Biochemist: The target is a HAD family hydrolase from Xanthomonas.

Target sequence: MPDRVGIIGLMDYLAAQRMPRAVATSTQRPLALRKLEAADLLWRFDAVCTASDVVHPKPAPDIYLLAARTLAVDPAHCLVLEDSPTGVRAALAAGMTPIQIPDLLEPDATVRALGHRILPSLVDAQRLLEARLSG

Starting nanobody: EVQLQASGGGLVQAGGSLRLSCAASRSGIKKNEKGWYRQAPGKQRELVASIFDDDDTIYPDSVKGRFAISRDNAENTVYLQMNSLKPEDTAVYYCNTWDDRGRLFWGQGTQVTVSS

Backbone model:
Amino acid sequence: MPDRVGIIGLMDYLAAQRMPRAVATSTQRPLALRKLEAADLLWRFDAVCTASDVVHPKPAPDIYLLAARTLAVDPAHCLVLEDSPTGVRAALAAGMTPIQIPDLLEPDATVRALGHRILPSLVDAQRLLEARLSG
Amino acid sequence: EVQLQASGGGLVQAGGSLRLSCAASRSGIKKNEKGWYRQAPGKQRELVASIFDDDDTIYPDSVKGRFAISRDNAENTVYLQMNSLKPEDTAVYYCNTWDDRGRLFWGQGTQVTVSS
Repeated sequence: MPDRVGIIGLMDYLAAQRMPRAVATSTQRPLALRKLEAADLLWRFDAVCTASDVVHPKPAPDIYLLAARTLAVDPAHCLVLEDSPTGVRAALAAGMTPIQIPDLLEPDATVRALGHRILPSLVDAQRLLEARLSG
Repeated sequence: EVQLQASGGGLVQAGGSLRLSCAASRSGIKKNEKGWYRQAPGKQRELVASIFDDDDTIYPDSVKGRFAISRDNAENTVYLQMNSLKPEDTAVYYCNTWDDRGRLFWGQGTQVTVSS
């Protein structure tokens, strides 16, 4: 999680585009804040939403809907970067657009049938965003 | 809405000490982190000290043993005691906190300049 290739470059790009950024994590708030701080990521986000802040965990959409509400943005205009099928399902249930960056397990046929975009790295996600936003 | 006011910066000789304070306009009563960060010209902002709701603290190796973060909940104030200051500690220092909904708030920076 912390040293995922491309995370710093992506965060710098999003900040330059003035895009709101939030964390939506299944980790409880005390640990989530410590992990983000240790990775030098905490200050880069506008909001942090954690398992402590919602009743229903992923794949329920609650945490992503909370993040959108906290950022004052429309869920339909939100991009979600997720490594897990559970998180992808939560993003879809929230009406958002997930991009999956698999970590340990390759998506199986059931996950691929969800129809979302799957990219191998955050560098590839950044390239996609650059192409979309520059046009 | 929370407003944070950082103060206490200034010019100091190497080896000296400064105490920064960061006063919040409203009480922070949720389980959140409070922290001090710094940014030198041409560099990215970096963590200097964090304190959590259970008084656990985090310091990077560059300041560990020299800096101490503390808080006064009655005054809604967070402090940074900086001892044994070095020229490389020269930067603008910022404080932050988070509200109950997870929004991030930053204070205005205070300049610390350490002369050799």

Structural biologist: Every structure and outcome here is computed, not measured.

Biochemist: How does binding shift, if at all, with the binder swap F52L, numbering sequentially along the chain?

Structural biologist: It shifts downward in the prediction. Neither the starting design nor this CDR2 mutant settles into a reliable pose, so contacts can't explain why.

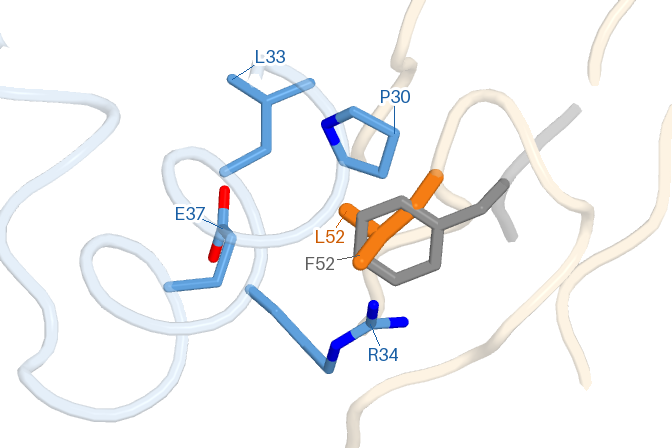
F52L beside target P30, L33, R34 and E37, with the old side chain gray, the new one orange and the target's residues blue. In every panel, a dashed line is a polar contact in that particular model; the text counts only contacts that most of the models share.

Biochemist: Would E33Y leave binding unaffected?

Structural biologist: No, predicted binding rises, and this mutant becomes the reference. A defined pose appears, with Y33 in CDR1 hydrogen-bonding to target E37 and packing against both E37 and L42. The glutamate may have been repelled by that acidic neighbour.

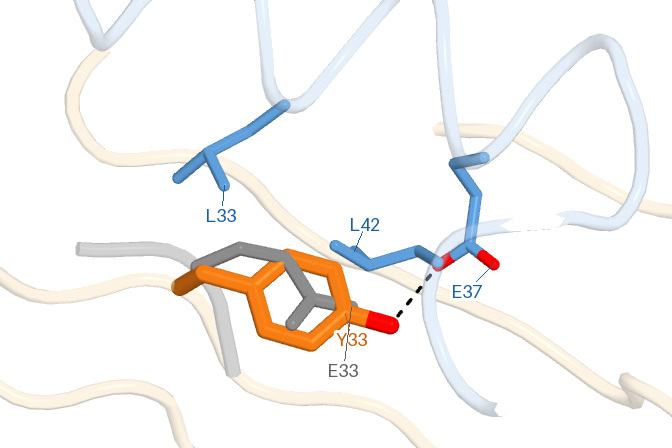
E33Y with target L33, E37 and L42.

Biochemist: Predict the effect of G102A on complex formation.

Structural biologist: It's predicted to be disfavoured. G102 in CDR3 makes a backbone-to-backbone hydrogen bond with target V48, and with alanine the pose becomes uncertain. The loop may need glycine's small size or flexibility.

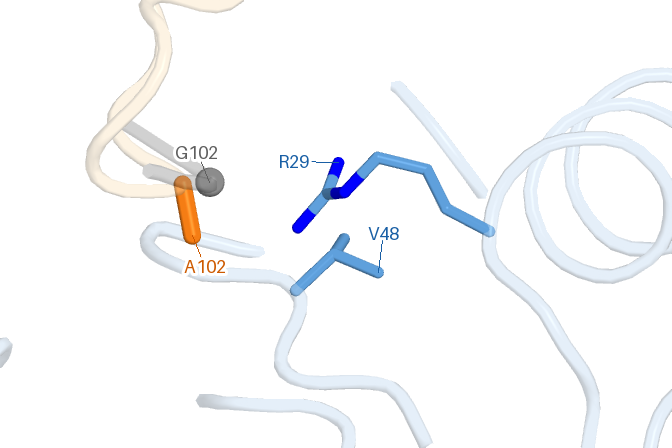
G102A with target R29 and V48.

Biochemist: Any binding benefit from D56Q?

Structural biologist: No predicted benefit, no real harm. In CDR2, a salt bridge to target R34 gives way to packing against that arginine, which perhaps compensates. The reference keeps D56.

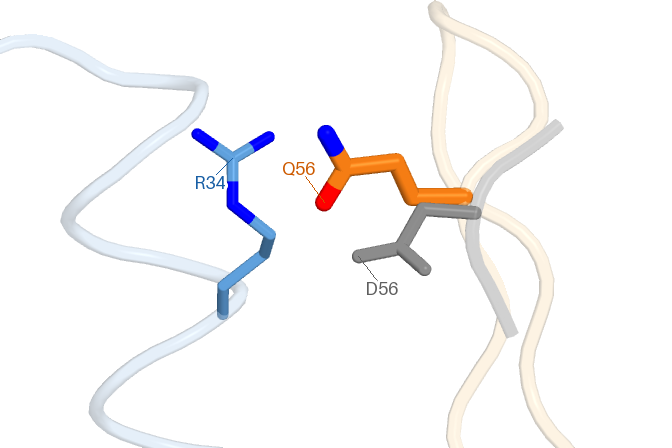
D56Q with target R34.

Biochemist: What does R101Y do to affinity?

Structural biologist: It reduces predicted affinity. R101 in CDR3 has no lasting contact with the target, yet the mutant has no dependable pose. The contacts don't explain that.

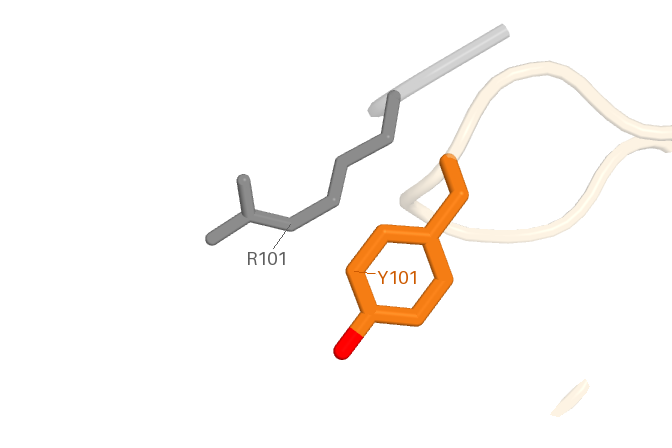
R101Y, with no target residue near enough to draw.

Biochemist: Weaker or stronger with D99N?

Structural biologist: Weaker, as modelled. D99 also sits in CDR3 without a stable target contact, and asparagine leaves the pose unresolved. Any effect is presumably indirect.

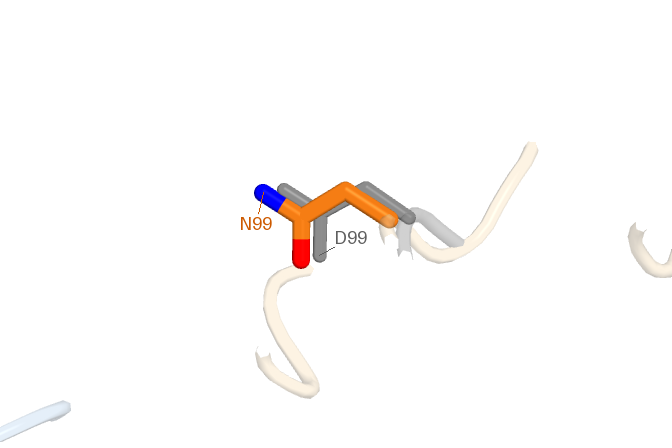
D99N, with no target residue within drawing range.

Biochemist: Which way does binding shift with F52R/D99N/D100N?

Structural biologist: Sharply downward in the prediction, with no trustworthy pose. Binder F52 had packed against target L33, R34 and E37, while neither aspartate held a contact. Arginine near R34 could be repelled, but D99N hurts by itself, so I can't divide the blame.

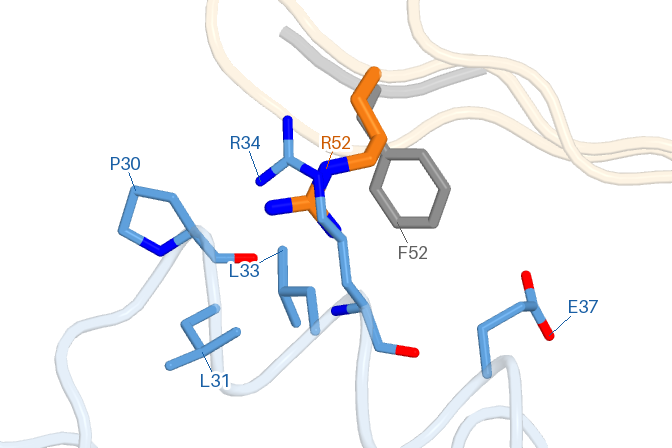
F52R laid onto the earlier design's pose, with target P30, L31, L33, R34 and E37.

Biochemist: Is binding unaffected by D99T?

Structural biologist: No, it's predicted to rise, giving a new reference. Threonine only grazes target R29. Since asparagine also removes the charge and fares worse, I suspect threonine's branched shape suits the loop.

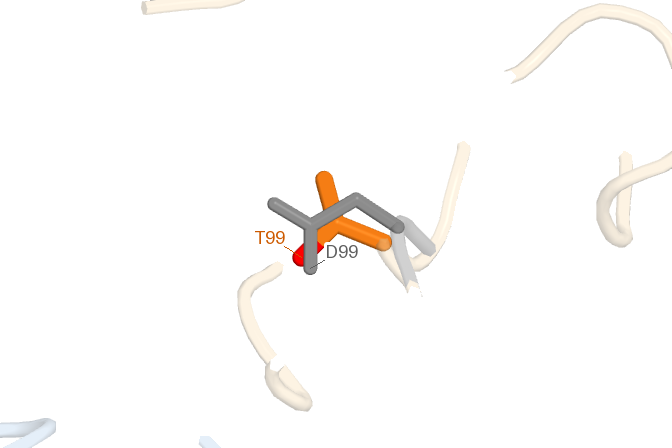
D99T, with no target residue close enough to show.

Biochemist: What do you predict for complex formation with F52W/D53Q/G102Y?

Structural biologist: It's predicted to be disfavoured. W52 keeps phenylalanine's contacts, but Q53 gives up a salt bridge to target R34. Y102 retains the backbone bond to V48 and adds packing on target D53 and L66.

Elsewhere, binder L104 gains packing on target W43 while binder Q44 loses it, and binder Y37 and I58 lose their contacts with target E37. No single swap can be blamed.

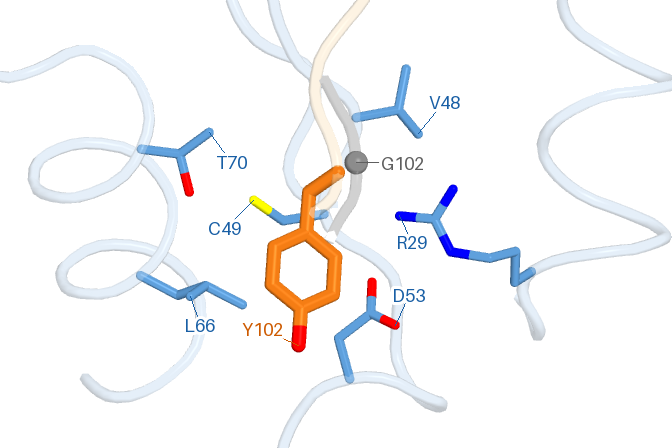
G102Y with target R29, V48, C49, D53, L66 and T70.

Biochemist: Does D55G bring any benefit?

Structural biologist: Neither benefit nor harm is predicted. Neither residue engages the target consistently from this spot in CDR2, and D55 stays.

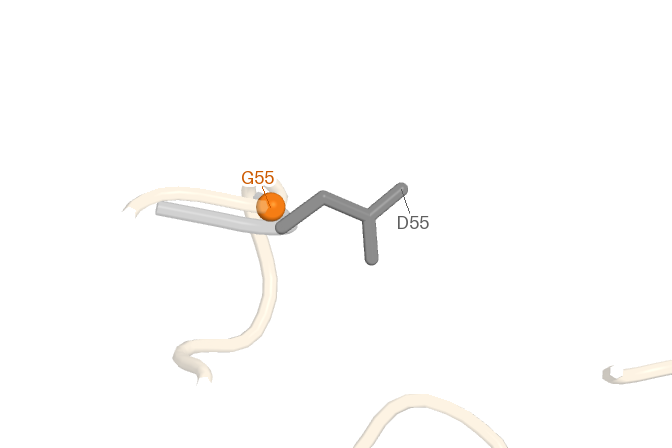
D55G, with no target residue near enough to draw.

Biochemist: And what does G102I do to affinity?

Structural biologist: It greatly reduces predicted affinity, even though isoleucine keeps the backbone bond to target V48 and adds packing on L66 and T70. Every mutant with a side chain here fares worse, which suggests that glycine's fit matters more than extra contact.

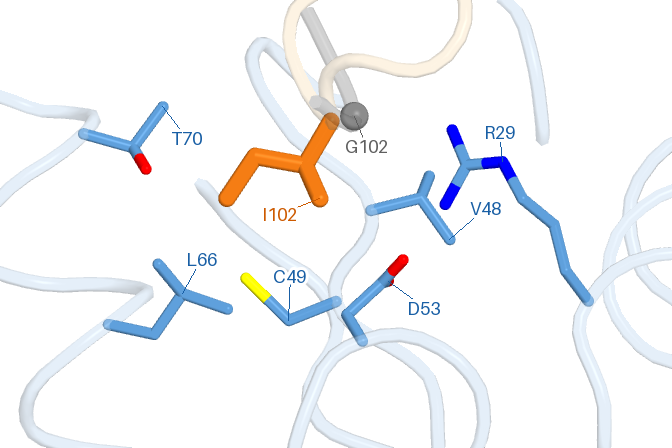
G102I with target R29, V48, C49, D53, L66 and T70.

Biochemist: Weaker or stronger with L104N?

Structural biologist: Stronger in the prediction, so it becomes the reference. Both residues merely brush target W43, F45 and D46 from CDR3, so the contacts offer no explanation.

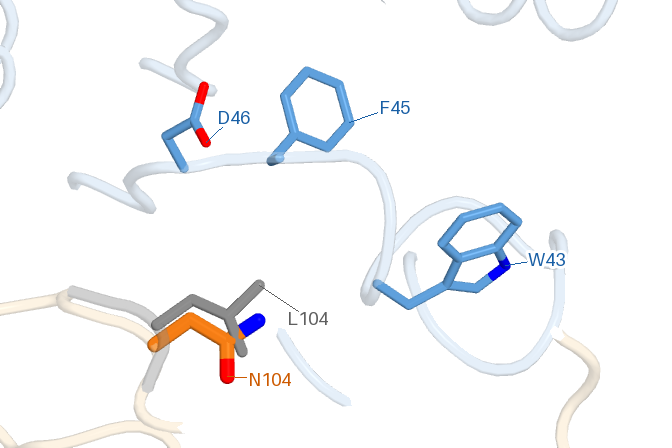
L104N with target W43, F45 and D46.

Biochemist: Does binding shift with Y33R?

Structural biologist: Predicted binding shifts downward. Arginine makes a salt bridge with target E37 and still rests against L42, but tyrosine's packing on E37 is gone. With glutamate also inferior, this site seems to prefer a hydrogen-bonding ring to either charge.

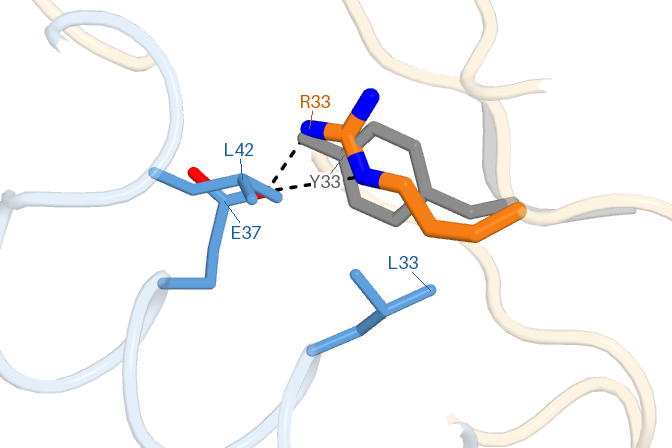
Y33R with target L33, E37 and L42.

Biochemist: Would N32V leave binding as it is?

Structural biologist: No, it's expected to rise, and the reference now includes V32. Asparagine had no persistent contact from CDR1, while valine lightly touches target R29 and L33. Meanwhile, binder Y37 loses its hydrogen bond to target E37, and binder S50 and F52 stop packing there, so the contacts don't readily account for the gain.

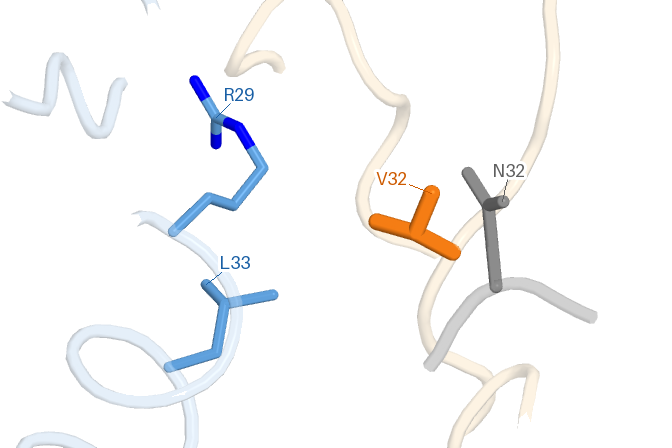
N32V with target R29 and L33.

Biochemist: Predict how F52Y/I58R/N104V affects complex formation.

Structural biologist: It's predicted to be favoured, and all three swaps carry forward. F52 packed on target L33 and R34, whereas Y52 packs on R34 and E37 and hydrogen-bonds to E37. V104 turns a glancing contact into packing on target D46. In CDR2, I58 only skimmed target E37, and R58 lies near the like charge of R34, a possible cost. The credit belongs to the set.

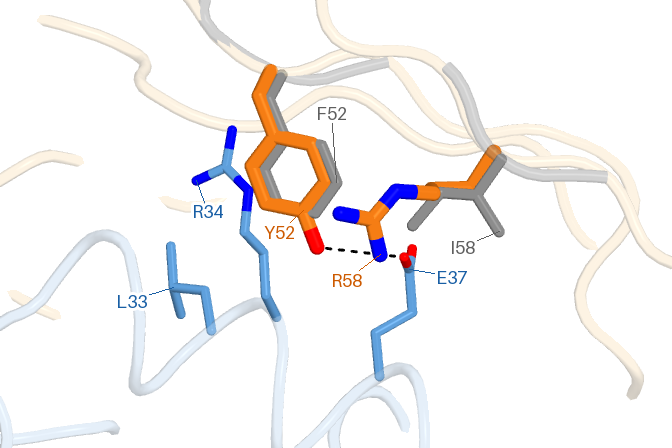
F52Y and I58R with target L33, R34 and E37.

Biochemist: Any benefit from Y52D?

Structural biologist: None, it's a large predicted liability. Aspartate forms a salt bridge with target R34, and binder R58 gains packing on R34 and a salt bridge to target E37. Apparently these can't replace tyrosine's packing and hydrogen bond.

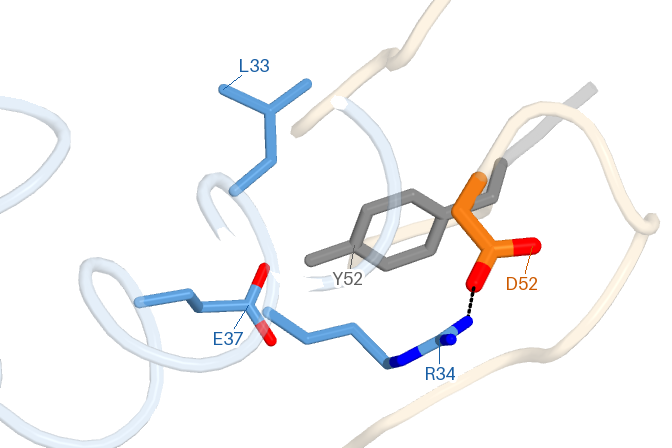
Y52D with target L33, R34 and E37.

Biochemist: What does Y52R do to affinity?

Structural biologist: It reduces it steeply in the model. Tyrosine's contacts vanish, a positive charge sits beside target R34, and binder D54 loses its salt bridge to that residue. Since both charges fare badly, losing the ring is probably the shared problem.

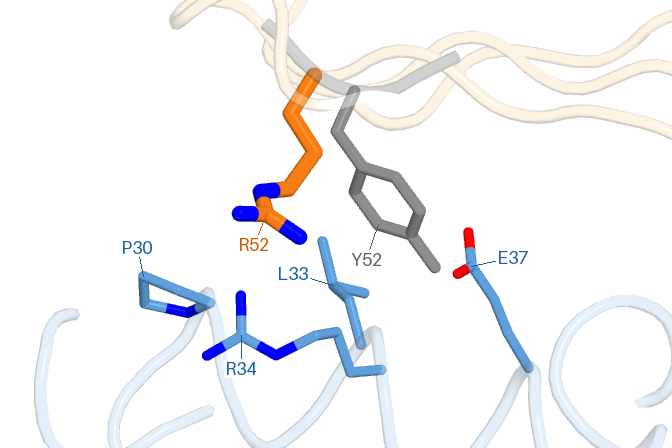
Y52R with target P30, L33, R34 and E37.

Biochemist: Which design is best overall?

Structural biologist: The one carrying N32V/E33Y/F52Y/I58R/D99T/L104V. It has a confidently modelled interface and is predicted to bind far better than the start.

Its sequence: EVQLQASGGGLVQAGGSLRLSCAASRSGIKKVYKGWYRQAPGKQRELVASIYDDDDTRYPDSVKGRFAISRDNAENTVYLQMNSLKPEDTAVYYCNTWTDRGRVFWGQGTQVTVSS

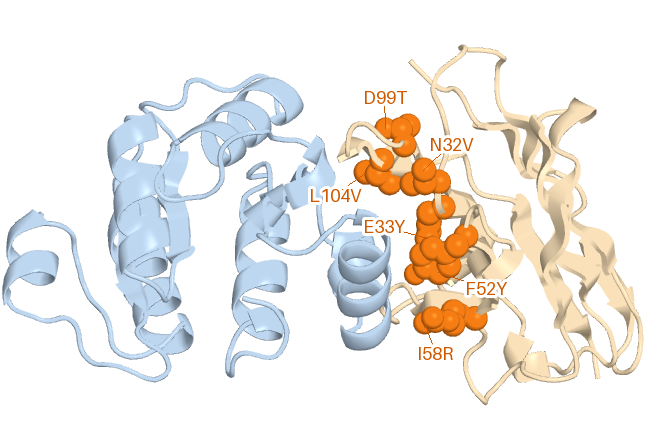
The whole final complex, with the target pale blue, the binder pale orange and side chains that differ from the start as orange spheres.

Biochemist: So what does this target want from a binder?

Structural biologist: The predictions favour tyrosines at binder positions 33 and 52, which pack against the helical patch of target R34, E37 and L42. Both hydrogen-bond to E37, as does binder S50. Binder D54 and D56 pair with target R34, though glutamine serves about equally at 56.

In CDR3, they favour glycine at 102, bonded through its backbone to target V48. Binder W98 lies across target L42 and F45 through V48, while the framework's Y37, Q44, R45 and W106 pack on target W43, although these five binder positions go unvaried.

Away from the main contacts, they prefer valine at binder 32, threonine at 99, arginine at 101, and asparagine over leucine at 104, where valine appears only in combination. They argue against charges at 33 or 52, a side chain at 102, and trading a well-packed ring for a salt bridge.